Client: A tyrosine on a strand of my target, a PqqD family protein from Alteromonadaceae, meets both a helix and a strand of my 90-residue minibinder.

The target is: MADYQLKPDLLLQKVADEMVLLEPESGEYFTLNSVGADMLELMQQGKSGAEIATQIAEDYDVTAEQVATDFNDLLQQLVKANLAEQVSD

The starting binder is: MKRKIKIRFLLLEDDNGNIEIFDLDRNVDEEVRRAARRALEAALIFNPEIKPGSIVELEVEYDEDELPPPPEGRLPNPPLFRIRIVKVEQ

Consultant: All the structures and binding effects here are computed rather than measured, so they may be mistaken. Each mutant is made from the best design so far and compared with it, and only improvements carry forward.

Client: Binder glutamate 66, in a loop, grazes target Gln77. Give me a call on changing it to glutamine: keep, cut, or indifferent?

Consultant: Indifferent; predicted binding is flat. The glutamine hydrogen-bonds to target Gln77, but that may do little more than replace a bond to water.

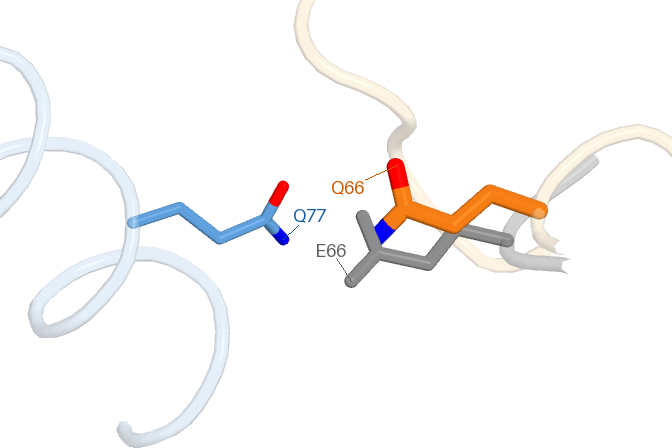
Glutamate 66 to glutamine beside target Gln77, with the old side chain gray, the new one orange and target residues blue. These views use one predicted model apiece and draw its polar contacts as dashes; the text follows the consensus of the predictions, so the two can differ.

Client: Alanine 35, in the binder's first helix, rests against target Thr31. Is the binder worse after alanine 35 to leucine?

Consultant: Yes, it is predicted to bind worse. Leucine still meets target Thr31, and may be too bulky to fit comfortably between helix and target.

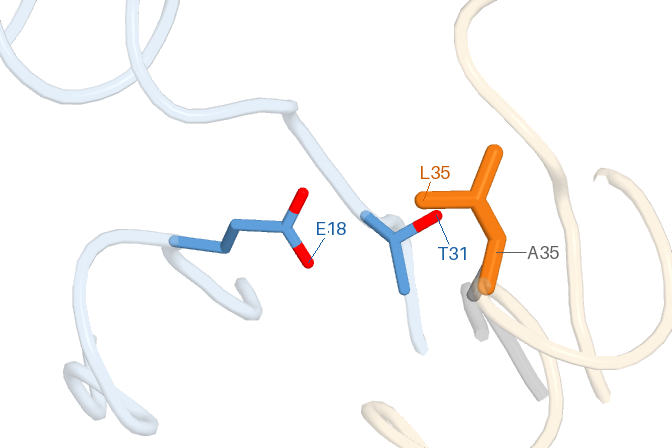
Alanine 35 to leucine, with target Glu18 and Thr31.

Client: Arginine 84, on the binder's fourth strand, skims target Gly27 and Glu28. Does arginine 84 to lysine improve binding?

Consultant: No, modelled binding stays about the same. Lysine keeps both the charge and the marginal contact, so little changes.

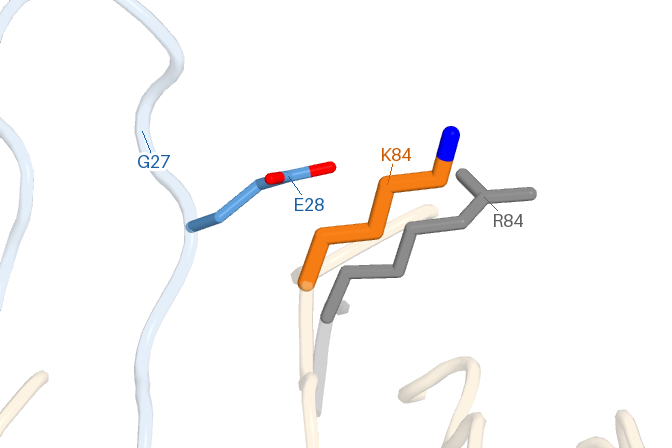
Arginine 84 to lysine, with target Gly27 and Glu28.

Client: Binder loop leucine 75 lies against target Val35, Tyr60, Val62 and Asp70. With leucine 75 to arginine, does the binder become less sticky?

Consultant: No, it is predicted to be about as sticky. Arginine only brushes target Val35, Gln66 and Asp70, but binder Pro78 gains contact with target Gly36, Met39 and Leu74, which may compensate.

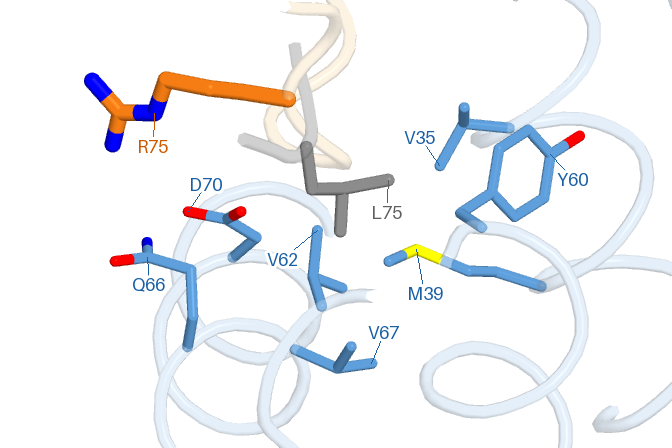
Leucine 75 to arginine, with target residues including Val35, Tyr60, Val62 and Asp70.

Client: Valine 86, on the binder's fourth strand, has no lasting target contact. Does valine 86 to leucine leave binding unchanged?

Consultant: Yes, essentially unchanged in the prediction. Leucine doesn't engage the target either, although neighboring binder Ile85 now reaches target Tyr29.

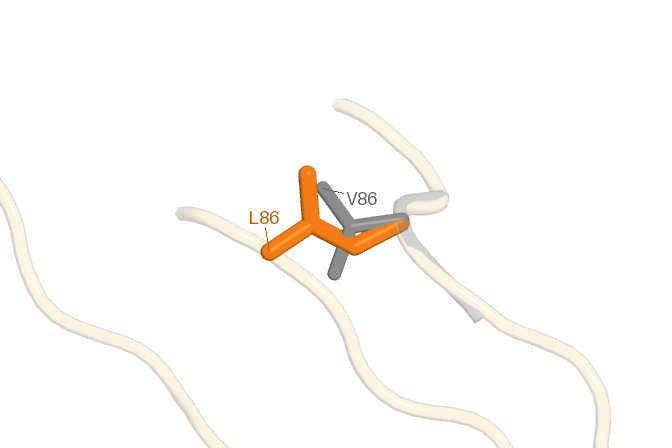
Valine 86 to leucine, with no target residue near enough to draw.

Client: Back to binder alanine 35, against target Thr31. Alanine 35 to valine: keep, cut, or indifferent?

Consultant: Indifferent; computed binding is flat. Valine keeps the contact with target Thr31. Taken with the leucine mutant, this suggests room for a little extra bulk, but no reward for it.

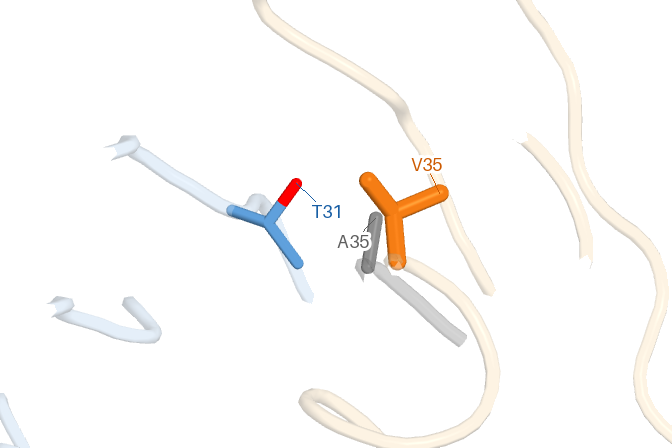
Alanine 35 to valine, with target Thr31.

Client: Phenylalanine 46, on the binder helix, covers target Leu11, Gln13 and Leu22. Is binding worse after phenylalanine 46 to tyrosine?

Consultant: No, it is expected to be about the same. Tyrosine loses target Gln13 but still covers both leucines, as one aromatic ring replacing another plausibly would.

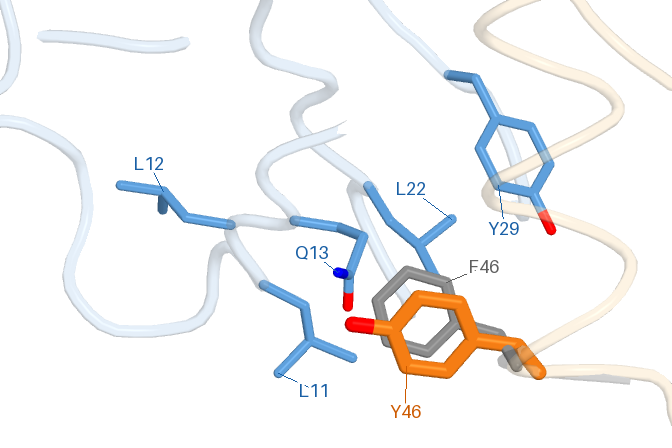
Phenylalanine 46 to tyrosine, with target residues including Leu11, Gln13 and Leu22.

Client: Binder arginine 84 has only that light contact with target Gly27 and Glu28. Does arginine 84 to asparagine make it bind better?

Consultant: No, predicted binding stays about level. Asparagine leans on target Glu28 and hydrogen-bonds to it, perhaps just making up for the lost charge attraction.

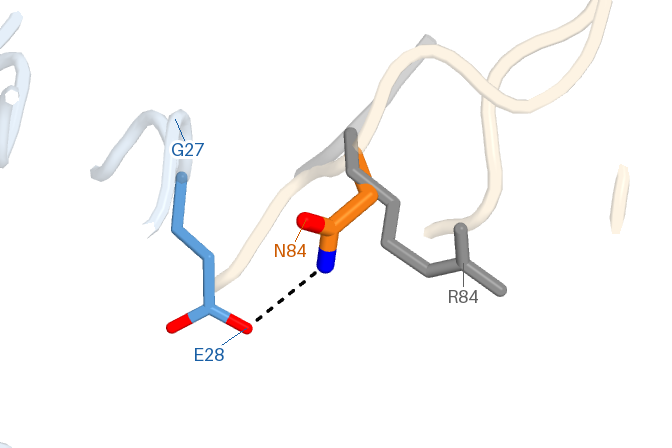
Arginine 84 to asparagine, with target Gly27 and Glu28.

Client: Take binder glutamate 66 again, at the fringe of target Gln77. With glutamate 66 to lysine, does the binder become less sticky?

Consultant: No, it is predicted to become stickier, and this substitution carries forward. Lysine forms a salt bridge with target Asp73 and lies along target Gln77, which also gains a backbone hydrogen bond with binder Leu80. Since neutral glutamine made no difference, the positive charge probably matters more than removing the negative one.

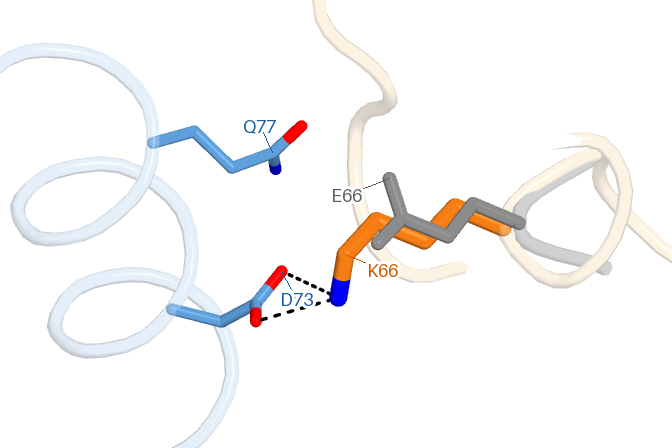
Glutamate 66 to lysine, with target Asp73 and Gln77.

Client: Alanine 43, on the binder helix, touches target Tyr29. Does alanine 43 to methionine leave binding unchanged?

Consultant: Yes, modelled binding hardly moves. Methionine still meets that tyrosine, which gains binder Ala42 and Phe46 as partners while losing its packing with binder Ala39 and Ile83. It looks like an even trade.

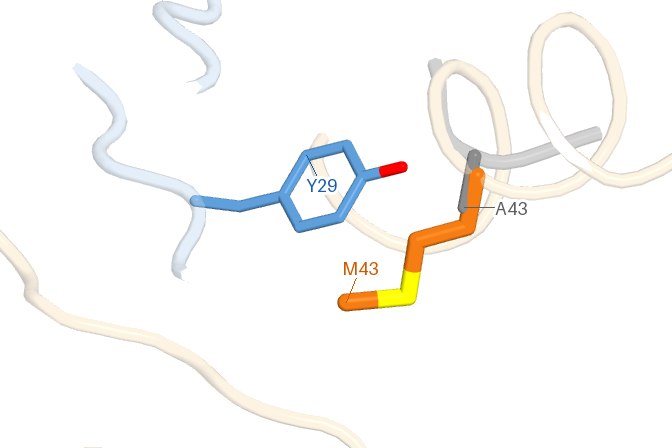
Alanine 43 to methionine, with target Tyr29.

Client: Binder loop proline 78 now sits against target Asp70 and Leu74, with a backbone hydrogen bond to target Gln77. Your call on proline 78 to valine: keep, cut, or indifferent?

Consultant: Keep; predicted binding improves, so valine joins Lys66 in the best design so far. It retains the hydrogen bond and settles against target Val35 and Gly36. Binder Arg74 gains contact with target Gln66 and a salt bridge with target Asp70, while binder Leu75 reaches target Ile56. Removing the proline ring may let the whole loop seat better.

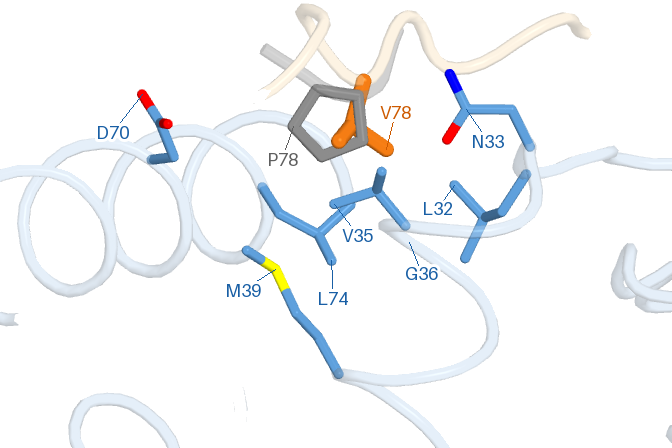
Proline 78 to valine, with target residues including Val35, Gly36, Asp70 and Leu74.

Client: Isoleucine 45, on the binder helix, leans on target Gln13. Is the binder worse after isoleucine 45 to tyrosine?

Consultant: No, it is predicted to bind about the same. Tyrosine only grazes target Gln13, and binder Ala42 loses that contact too, suggesting it contributes little.

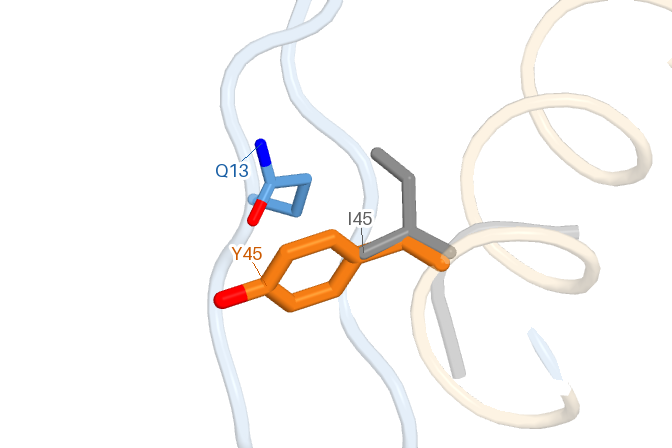
Isoleucine 45 to tyrosine, with target Gln13.

Client: Where binder phenylalanine 46 covers target Leu11, Gln13 and Leu22, does changing it to glutamine improve binding?

Consultant: No, computed binding stays about the same. Glutamine keeps only target Leu22, and binder Ala42 and Ile45 both lose target Gln13. Apparently this patch doesn't require an aromatic ring.

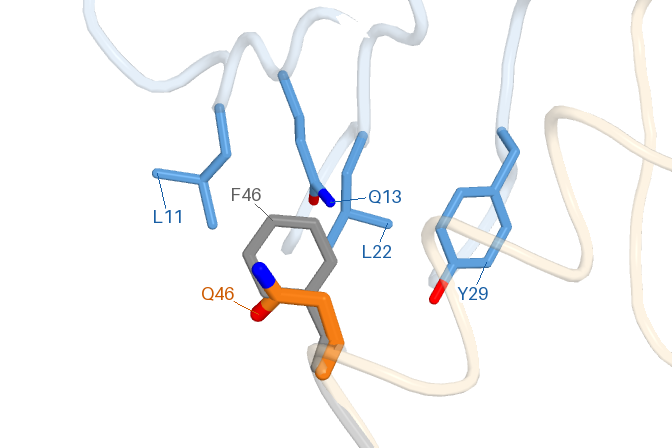
Phenylalanine 46 to glutamine, with target Leu11, Gln13, Leu22 and Tyr29.

Client: Over that same patch, does phenylalanine 46 to tyrosine make the binder less sticky now that it carries Lys66 and Val78?

Consultant: No, it is modelled as equally sticky. Tyrosine again covers target Leu11 and Leu22. The salt bridge from binder Arg74 to target Asp70 disappears without evident cost.

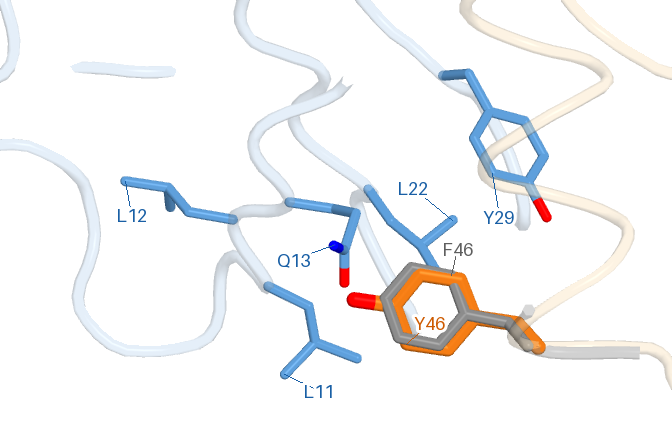
Phenylalanine 46 to tyrosine, with target Leu11, Leu12, Gln13, Leu22 and Tyr29.

Client: Binder loop proline 79 only brushes target Thr31, Leu32, Asn33 and Gln77. Does proline 79 to alanine leave binding unchanged?

Consultant: No, predicted binding goes down, so proline stays. Alanine brushes the same residues, and the contacts don't explain the drop: binder Arg74 loses its salt bridge, but the previous mutant tolerates that. Proline's rigidity may help hold the loop in its binding shape.

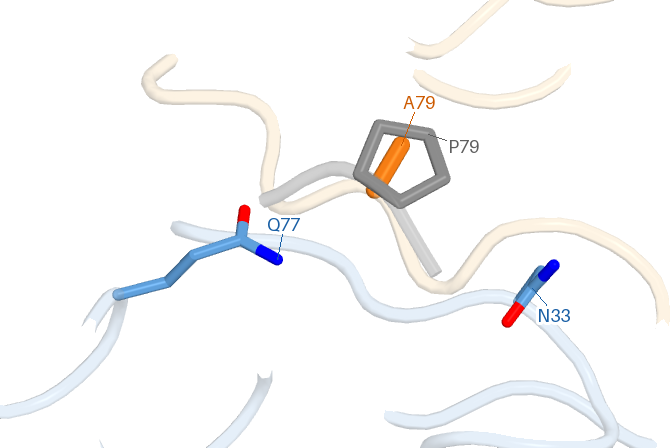
Proline 79 to alanine, with target Asn33 and Gln77.

Client: Binder loop leucine 80 nestles among target Phe30, Leu32, Gln77, Leu78 and Leu83, with a backbone hydrogen bond to that glutamine. Leucine 80 to lysine: keep, cut, or indifferent?

Consultant: Cut; predicted binding worsens. Lysine finds no stable contact, binder Lys66 loses target Asp73 and Gln77, and binder Leu75 loses target Ile56. This largely hydrophobic pocket probably cannot accommodate a charge, and leaving it empty seems to unsettle other contacts.

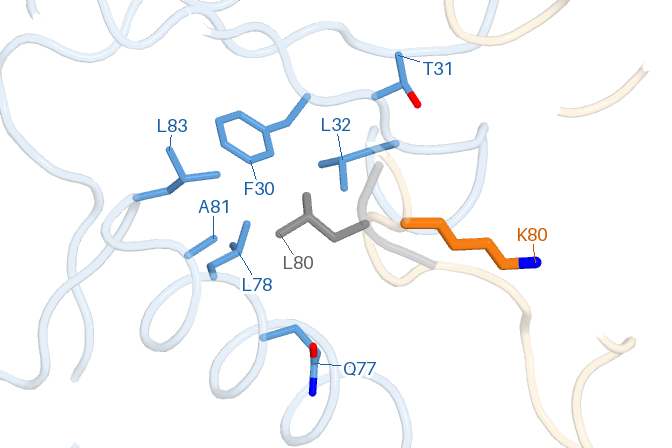
Leucine 80 to lysine, with target residues including Phe30, Leu32, Gln77, Leu78 and Leu83.

Client: Return to binder phenylalanine 46, on target Leu11, Gln13 and Leu22. Is binding worse after phenylalanine 46 to proline?

Consultant: No, it is expected to be about the same. Proline gives up those contacts and just skims target Tyr29, while binder Ala42 and Ile45 lose target Gln13. Proline often disrupts helices, but may be tolerated because this one is ending.

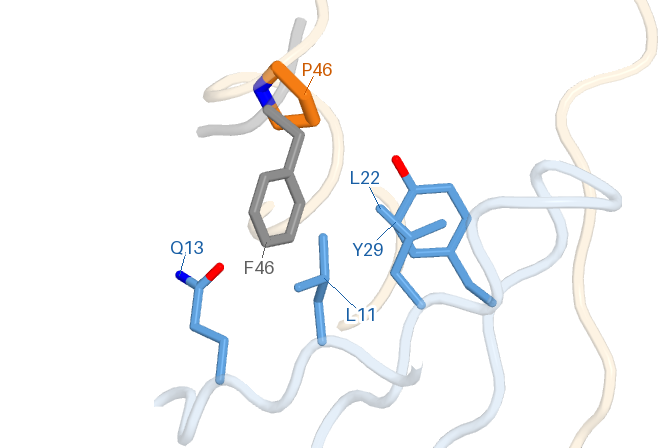
Phenylalanine 46 to proline, with target Leu11, Gln13, Leu22 and Tyr29.

Client: Glutamate 31, on the binder helix, scarcely reaches target Asn33. Does glutamate 31 to tyrosine make it bind better?

Consultant: No, predicted binding is about the same, probably because the position is peripheral. Tyrosine makes no persistent target contact. Binder Arg34 also loses its salt bridge with target Glu18.

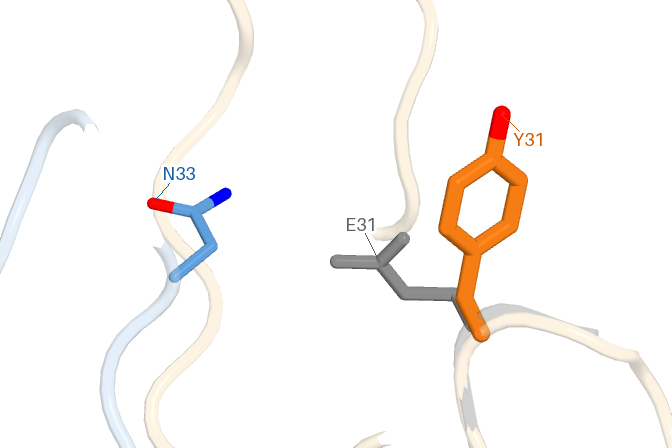
Glutamate 31 to tyrosine, with target Asn33.

Client: In the best design so far, that helix arginine still pairs with target Glu18. With arginine 34 to leucine, does the binder become less sticky?

Consultant: No, it is computed to be about as sticky. Leucine only grazes target Glu18, and binder Arg74 loses its bridge to target Asp70. Binder Arg38 also pairs with target Glu18, which may make the replaced arginine dispensable.

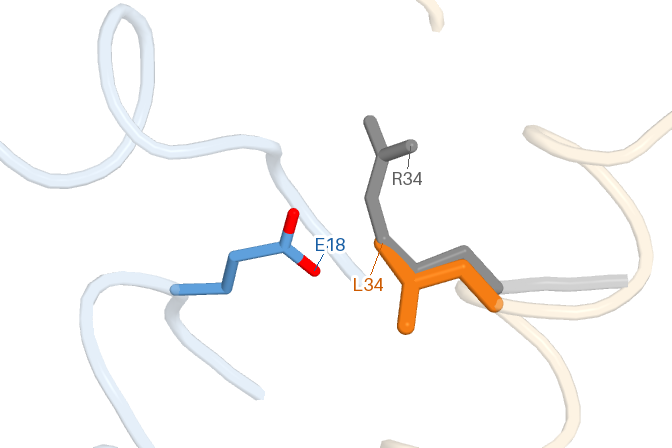
Arginine 34 to leucine, with target Glu18.

Client: Which design comes out best overall?

Consultant: The one combining glutamate 66 to lysine and proline 78 to valine. It is predicted to bind far better than the start, with a confidently modelled interface.

Its sequence is: MKRKIKIRFLLLEDDNGNIEIFDLDRNVDEEVRRAARRALEAALIFNPEIKPGSIVELEVEYDEDKLPPPPEGRLPNVPLFRIRIVKVEQ

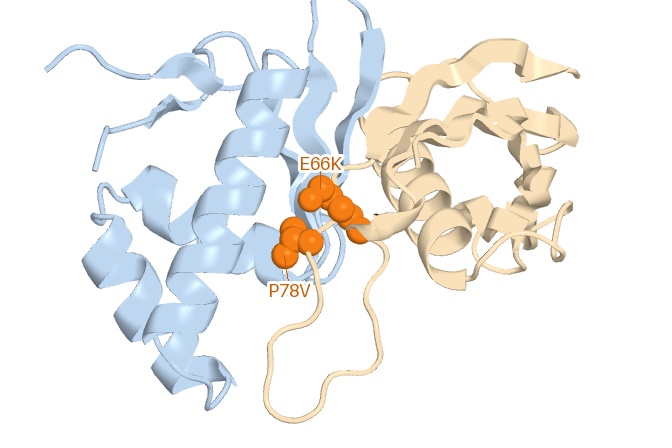
The final complex, with the target pale blue, the binder pale orange and the substituted side chains, Lys66 and Val78, as orange spheres.

Client: So what does this target want from a binder?

Consultant: The predictions favor a well-seated loop against the target's helices. That means hydrophobic leucine at binder position 80, in the pocket around target Phe30 and Leu32, with proline at 79 and valine at 78. They also favor a positive side chain at binder position 66, facing target Asp73.

In the model, binder Phe81 and Ile83 form backbone hydrogen bonds with target Thr31 and Tyr29, and binder Arg38 and Arg82 pair with target Glu18 and Glu28, though no substitution tests those positions.

The predictions disfavor lysine at binder position 80, alanine at 79 and leucine at 35, where a smaller side chain fits better. Binder positions 45, 46, 75 and 84 tolerate the substitutions tried without benefiting, so a contact gained or lost does not by itself mean a change in predicted binding.